# Editing a nanobody against Shinella ClpS

A lone tyrosine sits in a loop of an otherwise largely helical site on ClpS, the ATP-dependent Clp protease adapter protein from Shinella. The helices mix hydrophobic side chains with acidic and basic ones.

The target sequence: MSNGDTTLTPKTSTKPKLERPKLYKVLLVNDDYTPREFVVLVLKAVFRMAEETSYRVMMTAHKMGTCVVVICARDIAETKAKEATDLAKEAGYPLLFQTEPEE

The starting nanobody: QVQLQESGGGLVQPGGSLRLSCAASGFTLSFSIMSWVRQAPGEGREWVSSIIADDDSTFYAKSVKGRFTIARDNVKNTLYLLMDSLKSDDTAVYYCAKYARTRRGSSRSWGQGTQVTVSS

Structure prediction before any mutation:
């Protein structure tokens, strides 16, 4: 991926006010069946999360029931949540990632 | 298309060792996870180990951690599972799997499996 996001926002006054895109949370939902190491694998592989952070997110979901993984644009959030959930399903685990709007 | 072929299984006594191989052929994708998954008779699939191609991070199920080692050889395009201190509970068909991310989603390829039997 080249740094396409270095495309600067327009510096001109032709569009001085940009509406902030609606953002969505991706939530890791705890379950009692998916191995902890597999959860960390998914967080690293799908969400490109650092290993230490992945363990903390996994433990937070275990403790609190859910944990926010990432906040991003709706399309990206939905795609990654489905990708992560499907990866777990193919391995035989009920691990679930959900999306919800950020308010 | 990725094709996967496992080998190296066999009959071994408890405490013994085996090395499984998974030869991969086909095109290389920009991102992939390679995994070993096993299935004992009458049971569902059990994830054993994975390696992330980007940084060689390795992951192990609790039941095998410390006894099994996953490794890959990029030159030979081969995935290995080094199995030490084998127990009867390790008896299963072992499958190699490759998950790859594409622009349109993900893809999964599976091999045909290799039988590991641990008995005295």
């Amino acid at each position: 991926m080249s740094n396409g996001d270095t495309t600067l926002t327009p510096k001109t006054s032709t569009k001085p006010k940009l509406e902030r895109p609606k953002l969505y949370k991706v939530l890791l939902v705890n379950d009692d069946y998916t191995p902890r190491e597999f959860v960390v694998l998914v967080l690293k592989a799908v969400f490109r999360m650092a290993e230490e952070t992945s363990y903390r997110v996994m433990m937070t979901a275990h403790k609190m029931g859910t944990c926010v993984v990432v906040i991003c644009a709706r399309d990206i959030a939905e795609t990654k949540a489905k990708e992560a959930t499907d990866l777990a399903k193919e391995a035989g685990y009920p691990l679930l990632f959900q999306t919800e709007p950020e308010e | 298309q990725v094709q996967l072929q496992e080998s190296g299984g066999g009959l071994v006594q408890p405490g013994g060792s085996l090395r499984l191989s998974c030869a991969a052929s086909g095109f290389t994708l920009s991102f992939s996870i390679m995994s070993w998954v096993r299935q004992a008779p009458g049971e569902g699939r059990e994830w054993v180990s994975s390696i992330i191609a980007d940084d060689d991070s390795t992951f192990y199920a609790k039941s095998v951690k410390g006894r099994f080692t996953i490794a890959r050889d990029n030159v030979k395009n081969t995935l290995y599972l080094l199995m030490d201190s084998l127990k009867s509970d390790d008896t299963a068909v072992y499958y190699c799997a490759k998950y790859a991310r594409t622009r349109r989603g993900s893809s999964r390829s599976w091999g045909q499996g290799t039988q590991v039997t641990v008995s005295s």

Every structure and every shift in binding here comes from prediction, not measurement. Numbering is sequential along each chain and follows no antibody scheme.

At the start, the binder's framework W47 rests against that tyrosine, Y93, and against target F38 and L41. CDR2 covers target L41, K44 and A45, while CDR3 reaches E83, L87 and E90. Each mutant is built on and compared with the template, the best design so far.

## S50→T and S106→K

S50→T with S106→K gives a large predicted loss. In the template, CDR2's S50 lies against target L41 and CDR3's S106 has no steady partner. The mutant cannot be placed reliably, so crowding by threonine's extra methyl is only a guess.

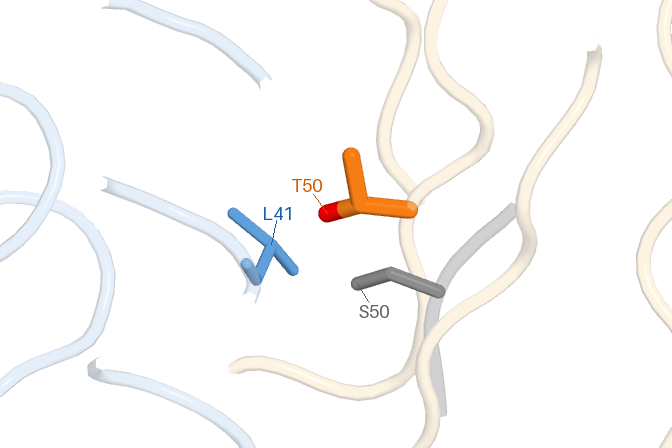
S50→T beside target L41, with the old side chain gray, the new one orange and the target blue. The close-ups each come from a single predicted structure, whose polar contacts are dashed; the text counts only contacts that most of the models share.

## I33→M and R101→N

With I33→M and R101→N, predicted binding is reduced. Binder R101 forms a salt bridge with target E83 and hydrogen bonds to the backbone of A45 and V46, whereas the short, neutral asparagine only touches E83. That probably costs more than is saved by removing a positive charge near target R48 and K80. However, CDR1's residue 33 also shifts from target A45 to L87.

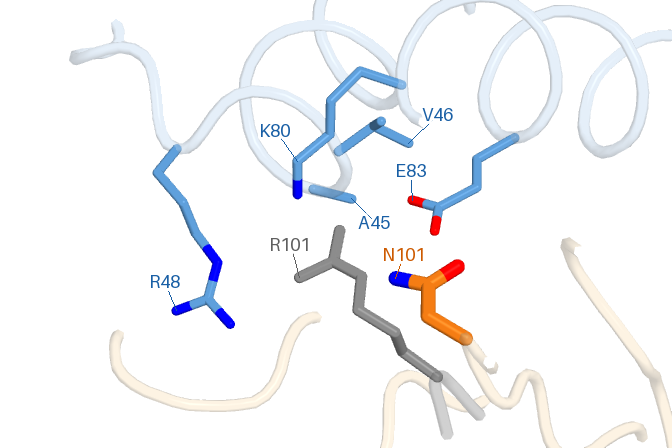
R101→N with target A45, V46, R48, K80 and E83.

## F59→K and R101→Y

The F59→K, R101→Y mutant comes out far behind in the prediction. It has no dependable pose, but the edits remove both the arginine that pairs with target E83 and the ring lying on V40, L41 and K44. A lysine there might also repel target K44.

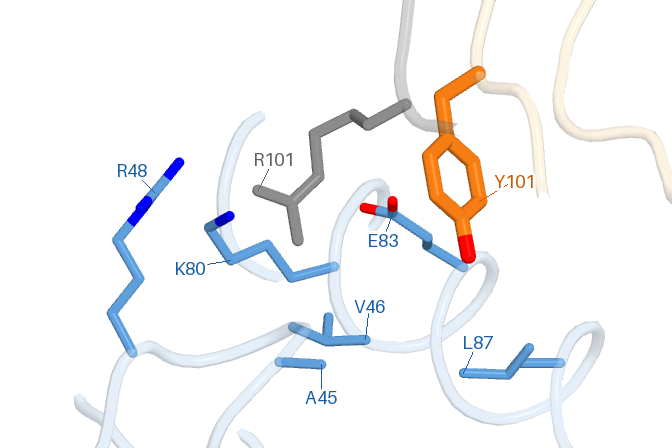
R101→Y laid onto the template's pose, near target A45, V46 and E83.

## T58→I and Y99→W

T58→I with Y99→W is far superior by the score and becomes the template. In CDR3, Y99 touches target E83 and L87, while W99 spans F38, L87, E90 and A91. Binder R103 also gains packing and a backbone hydrogen bond with target E83, and R101 now leans on A45. The larger ring plausibly covers more hydrophobic surface. Residue 58 has no steady contact in either form, though an indirect contribution remains possible.

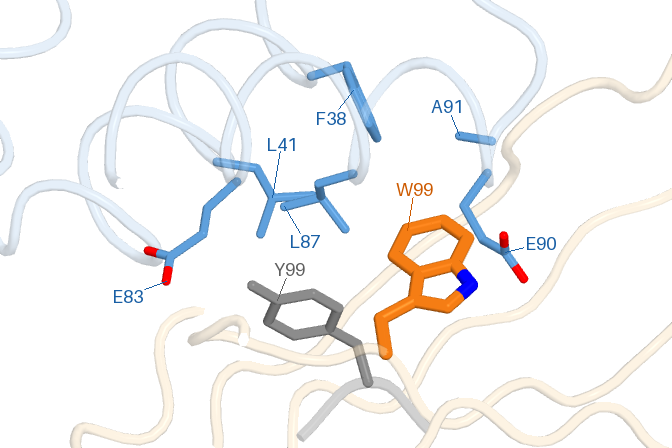
Y99→W among target F38, L41, E83, L87, E90 and A91.

## R104→Y and R108→M

R104→Y and R108→M together are expected to enhance affinity, and both are carried forward. Binder residue 104 goes from no steady contact to grazing target K82 and D86. M108 gives up arginine's salt bridge with target E90 but still lies against it and adds a hydrogen bond from its own backbone. W99 shifts onto target V46 and off F38, E90 and A91. The charge pair with E90 therefore seems dispensable.

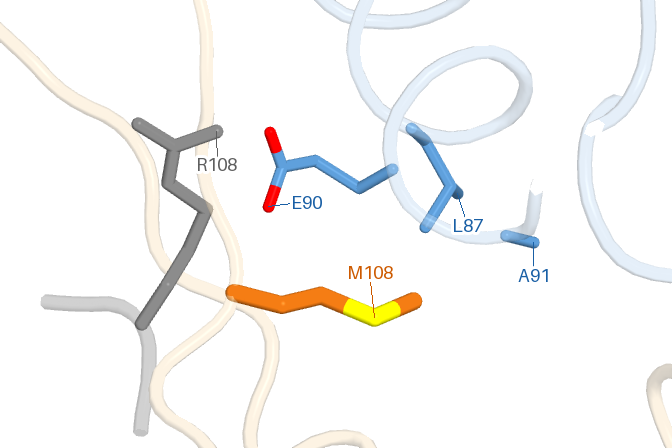
R108→M with target L87, E90 and A91.

## I33→L and F59→V

Predicted binding is improved by I33→L with F59→V, making this the new template. L33 keeps target A45 and adds L87, so it touches both helical stretches. The smaller V59 keeps target L41 and exchanges V40 and K44 for E37, while binder I52 picks up K44. Better hydrophobic fit may outweigh two lost polar links, binder D55's salt bridge with target K44 and S106's hydrogen bond to the L87 backbone.

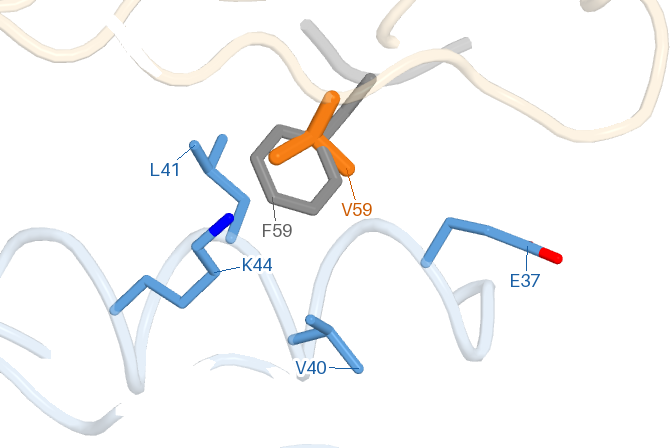
F59→V with target E37, V40, L41 and K44.

## I58→T and M108→R

I58→T and M108→R, both returns to starting residues, produce a large predicted loss. R108 regains its salt bridge with target E90, but in the binder's framework R45 loses target A91 and W47 loses its backbone hydrogen bond to Y93. Arginine may disturb how the framework sits, although residue 58, still out of contact, could also matter.

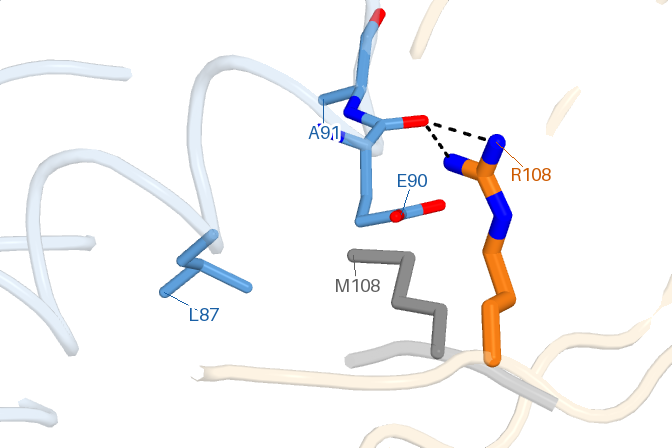
M108→R with target L87, E90 and A91.

## S106→H and S107→L

The S106→H, S107→L mutant is far inferior by the score. In this template, binder S106 donates a hydrogen bond to the backbone of target E83 and binds D86 through its own backbone. Histidine touches E83 but makes neither bond, suggesting that it is too bulky for that close approach. Binder residue 107 only grazes target E90 either way.

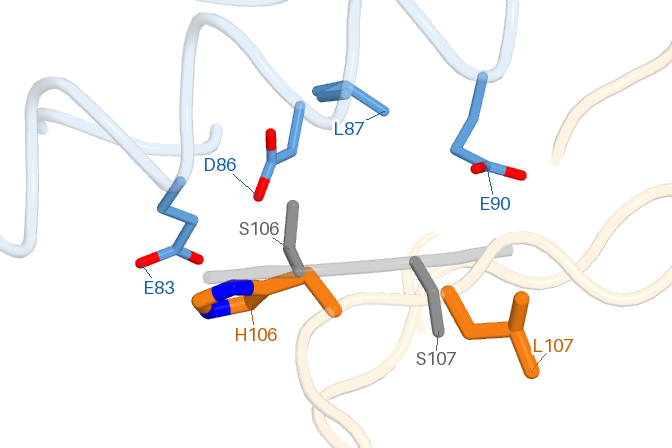
S106→H and S107→L with target E83, D86, L87 and E90.

## W99→Y and M108→L

W99→Y with M108→L is expected to reduce affinity sharply. Of tryptophan's target partners, V46, E83 and L87, tyrosine keeps only L87. L108 stays against target E90 without the backbone hydrogen bond. Binder S106 and W110 also lose their bonds to target D86 and E90, as though the whole loop sits less snugly.

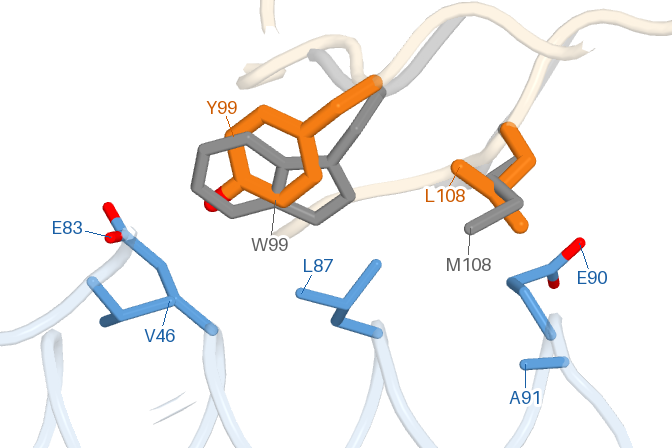
W99→Y and M108→L with target V46, E83, L87 and E90.

## W99→R and M108→L

Pairing W99→R with M108→L leaves the mutant far behind in the prediction. Despite the acidic residues nearby, R99 finds no salt bridge and touches only target L87. The same hydrogen bonds to target D86 and E90 disappear. A flexible cation seems a poor substitute for a broad ring.

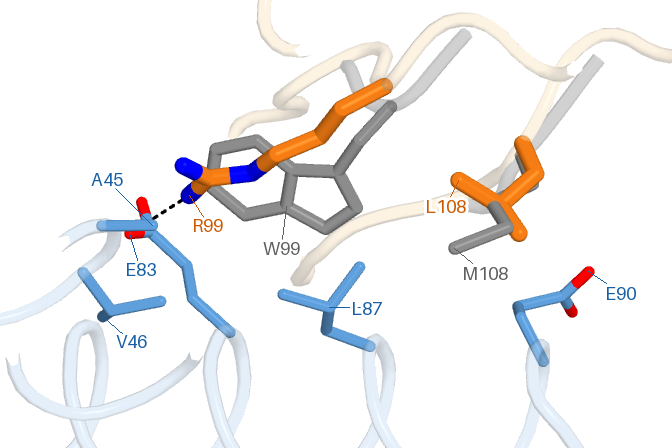
W99→R and M108→L with target V46, E83, L87 and E90.

## W99→H and M108→L

For W99→H with M108→L, predicted binding is greatly reduced. The small imidazole merely brushes target L87 and E90, and binder residues 108 and 110 again lose their hydrogen bonds to E90. Since the tyrosine, arginine and histidine mutants all carry L108, its cost cannot be separated from that of losing tryptophan.

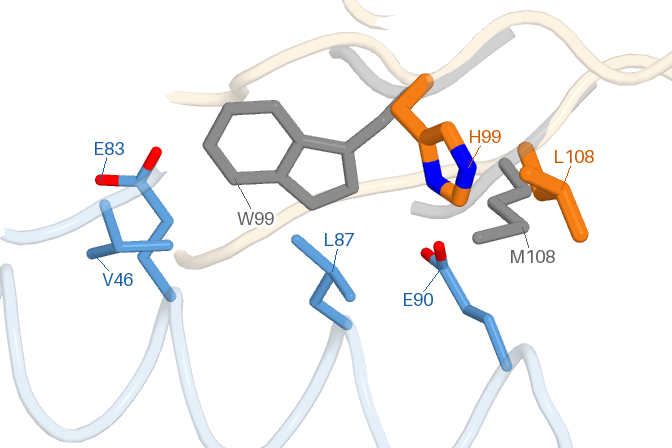
W99→H and M108→L with target V46, E83, L87 and E90.

## S50→F and S107→R

S50→F and S107→R bring a large predicted loss. F50 reaches beyond target L41 to F38 and L87, and two salt bridges form elsewhere. Yet binder L33 loses target A45, and binder R45 loses E90 and A91. The ring may act as a wedge, making contacts while displacing its neighbours. R107, like serine, hardly reaches target E90.

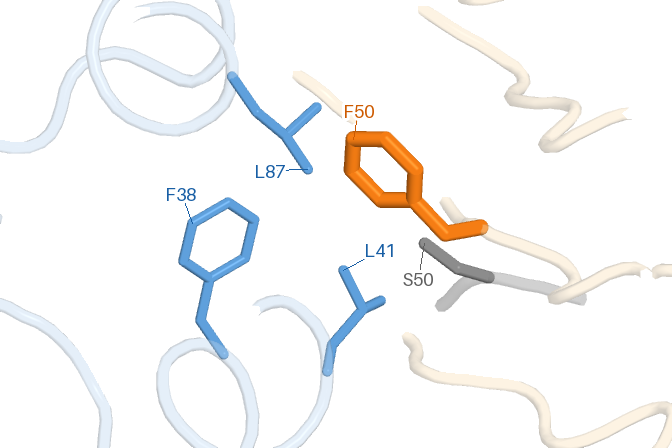
S50→F with target F38, L41 and L87.

## I52→V and S107→P

I52→V with S107→P is far inferior by the score, and no trustworthy pose emerges. Valine trims a side chain that covers target L41, K44 and A45, while proline constrains the backbone next to binder S106. Either could be responsible.

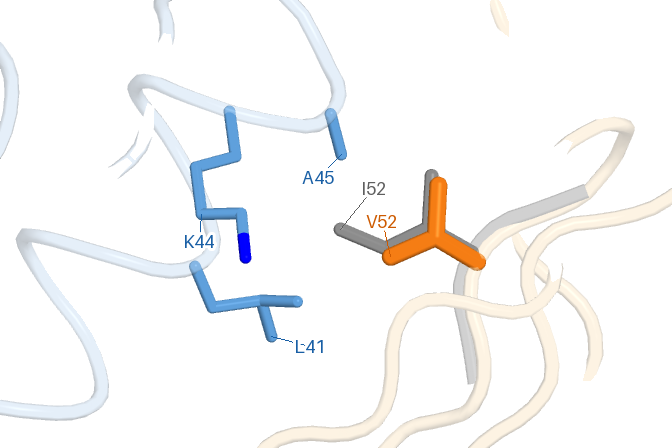
I52→V laid onto the template's pose, with target L41, K44 and A45.

## W99→M and M108→K

W99→M and M108→K are expected to reduce affinity greatly. The edits remove the ring lying on target V46, E83 and L87 and put a positive charge at the position facing E90. The modelled complex is too uncertain for its contacts to explain the loss.

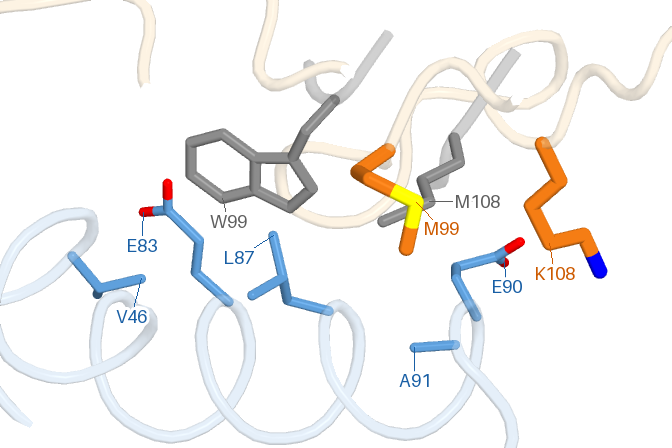
W99→M and M108→K with target V46, E83, L87 and E90.

## S106→H and S107→N

The S106→H, S107→N mutant comes out behind in the prediction. H106 hydrogen bonds to target E83 but not D86, N107 has no steady partner, and binder M108 loses its backbone bond to target E90. The bond to E83 may explain why the loss is milder than with histidine and leucine.

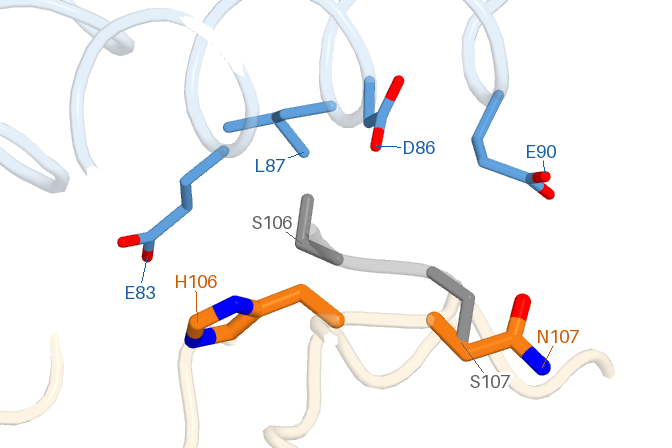
S106→H and S107→N with target E83, D86, L87 and E90.

## S50→F and M108→T

With S50→F and M108→T, predicted binding is much reduced. There is no reliable pose to interpret. Bulk beside target L41 is again a suspect, as is a short, branched threonine where methionine lies against target E90.

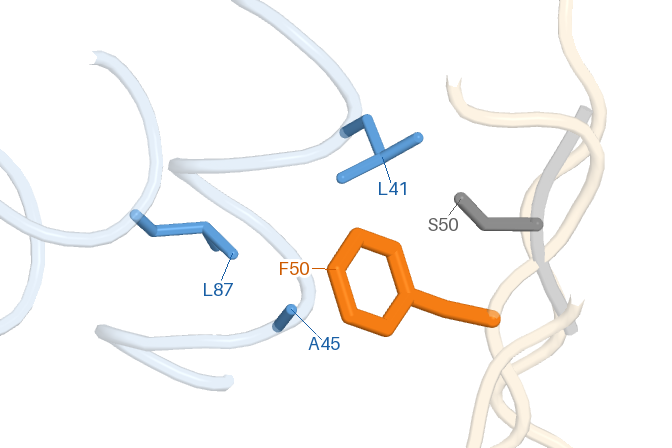
S50→F with target L41, A45 and L87.

## S106→K and S107→W

S106→K with S107→W gives a large predicted loss. K106 touches target E83 without a salt bridge and forfeits both of serine's hydrogen bonds, while W107, for all its size, only skims E90. Binder W99 slips off target V46 and M108 loses its bond to E90, which suggests that larger residues here displace the loop.

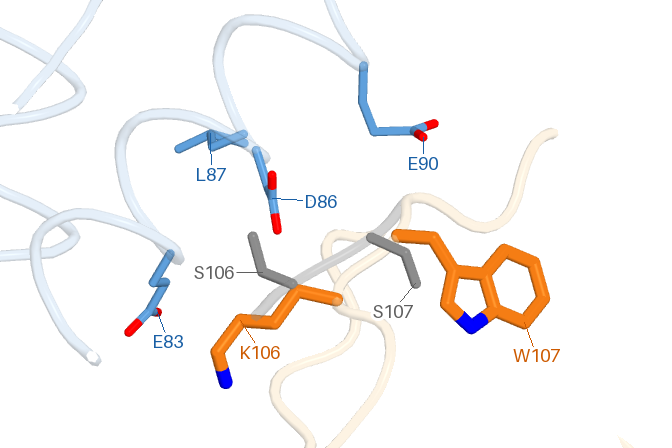
S106→K and S107→W with target E83, D86, L87 and E90.

## The design with I33→L, T58→I, F59→V, Y99→W, R104→Y and R108→M

The best design carries these six edits. It comes out far ahead of the start in the prediction, and its interface is modelled with confidence.

Its sequence: QVQLQESGGGLVQPGGSLRLSCAASGFTLSFSLMSWVRQAPGEGREWVSSIIADDDSIVYAKSVKGRFTIARDNVKNTLYLLMDSLKSDDTAVYYCAKWARTRYGSSMSWGQGTQVTVSS

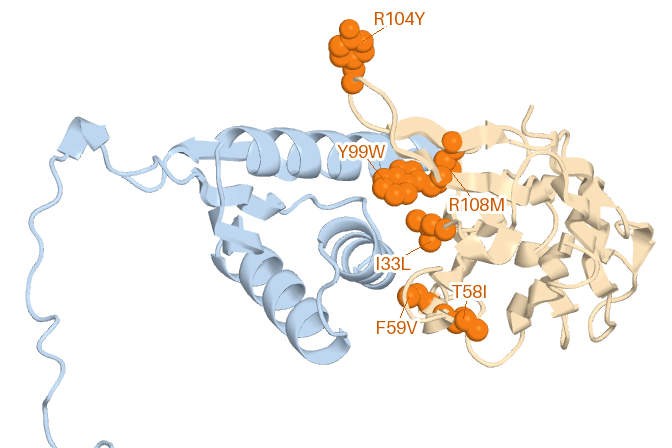
The final complex, with the target pale blue, the binder pale orange and the side chains that differ from the start as orange spheres.

The predictions favor hydrophobic cover for target L41, A45, V46 and L87. The binder supplies it with tryptophan at 99, aliphatic residues at 33, 52 and 59, and framework W47, which also meets target F38 and Y93. Because the edits come in pairs, each single-position preference is an inference.

Around that core, the favored design pairs binder R101 with target E83, D54 with R48, and S57 with K44. A small serine at 106 hydrogen bonds to target E83 and D86, while neutral M108 and framework R45 and W110 hold target E90. Binder I58 and Y104 are retained, though contacts say little about their value.

The predictions disfavor mutants that enlarge binder S50 or S106, or that replace W99, R101 or M108. Nor do they reward simply adding positive residues to CDR3 opposite the target's acidic helix, where close fit and backbone hydrogen bonds appear to matter more than extra charge.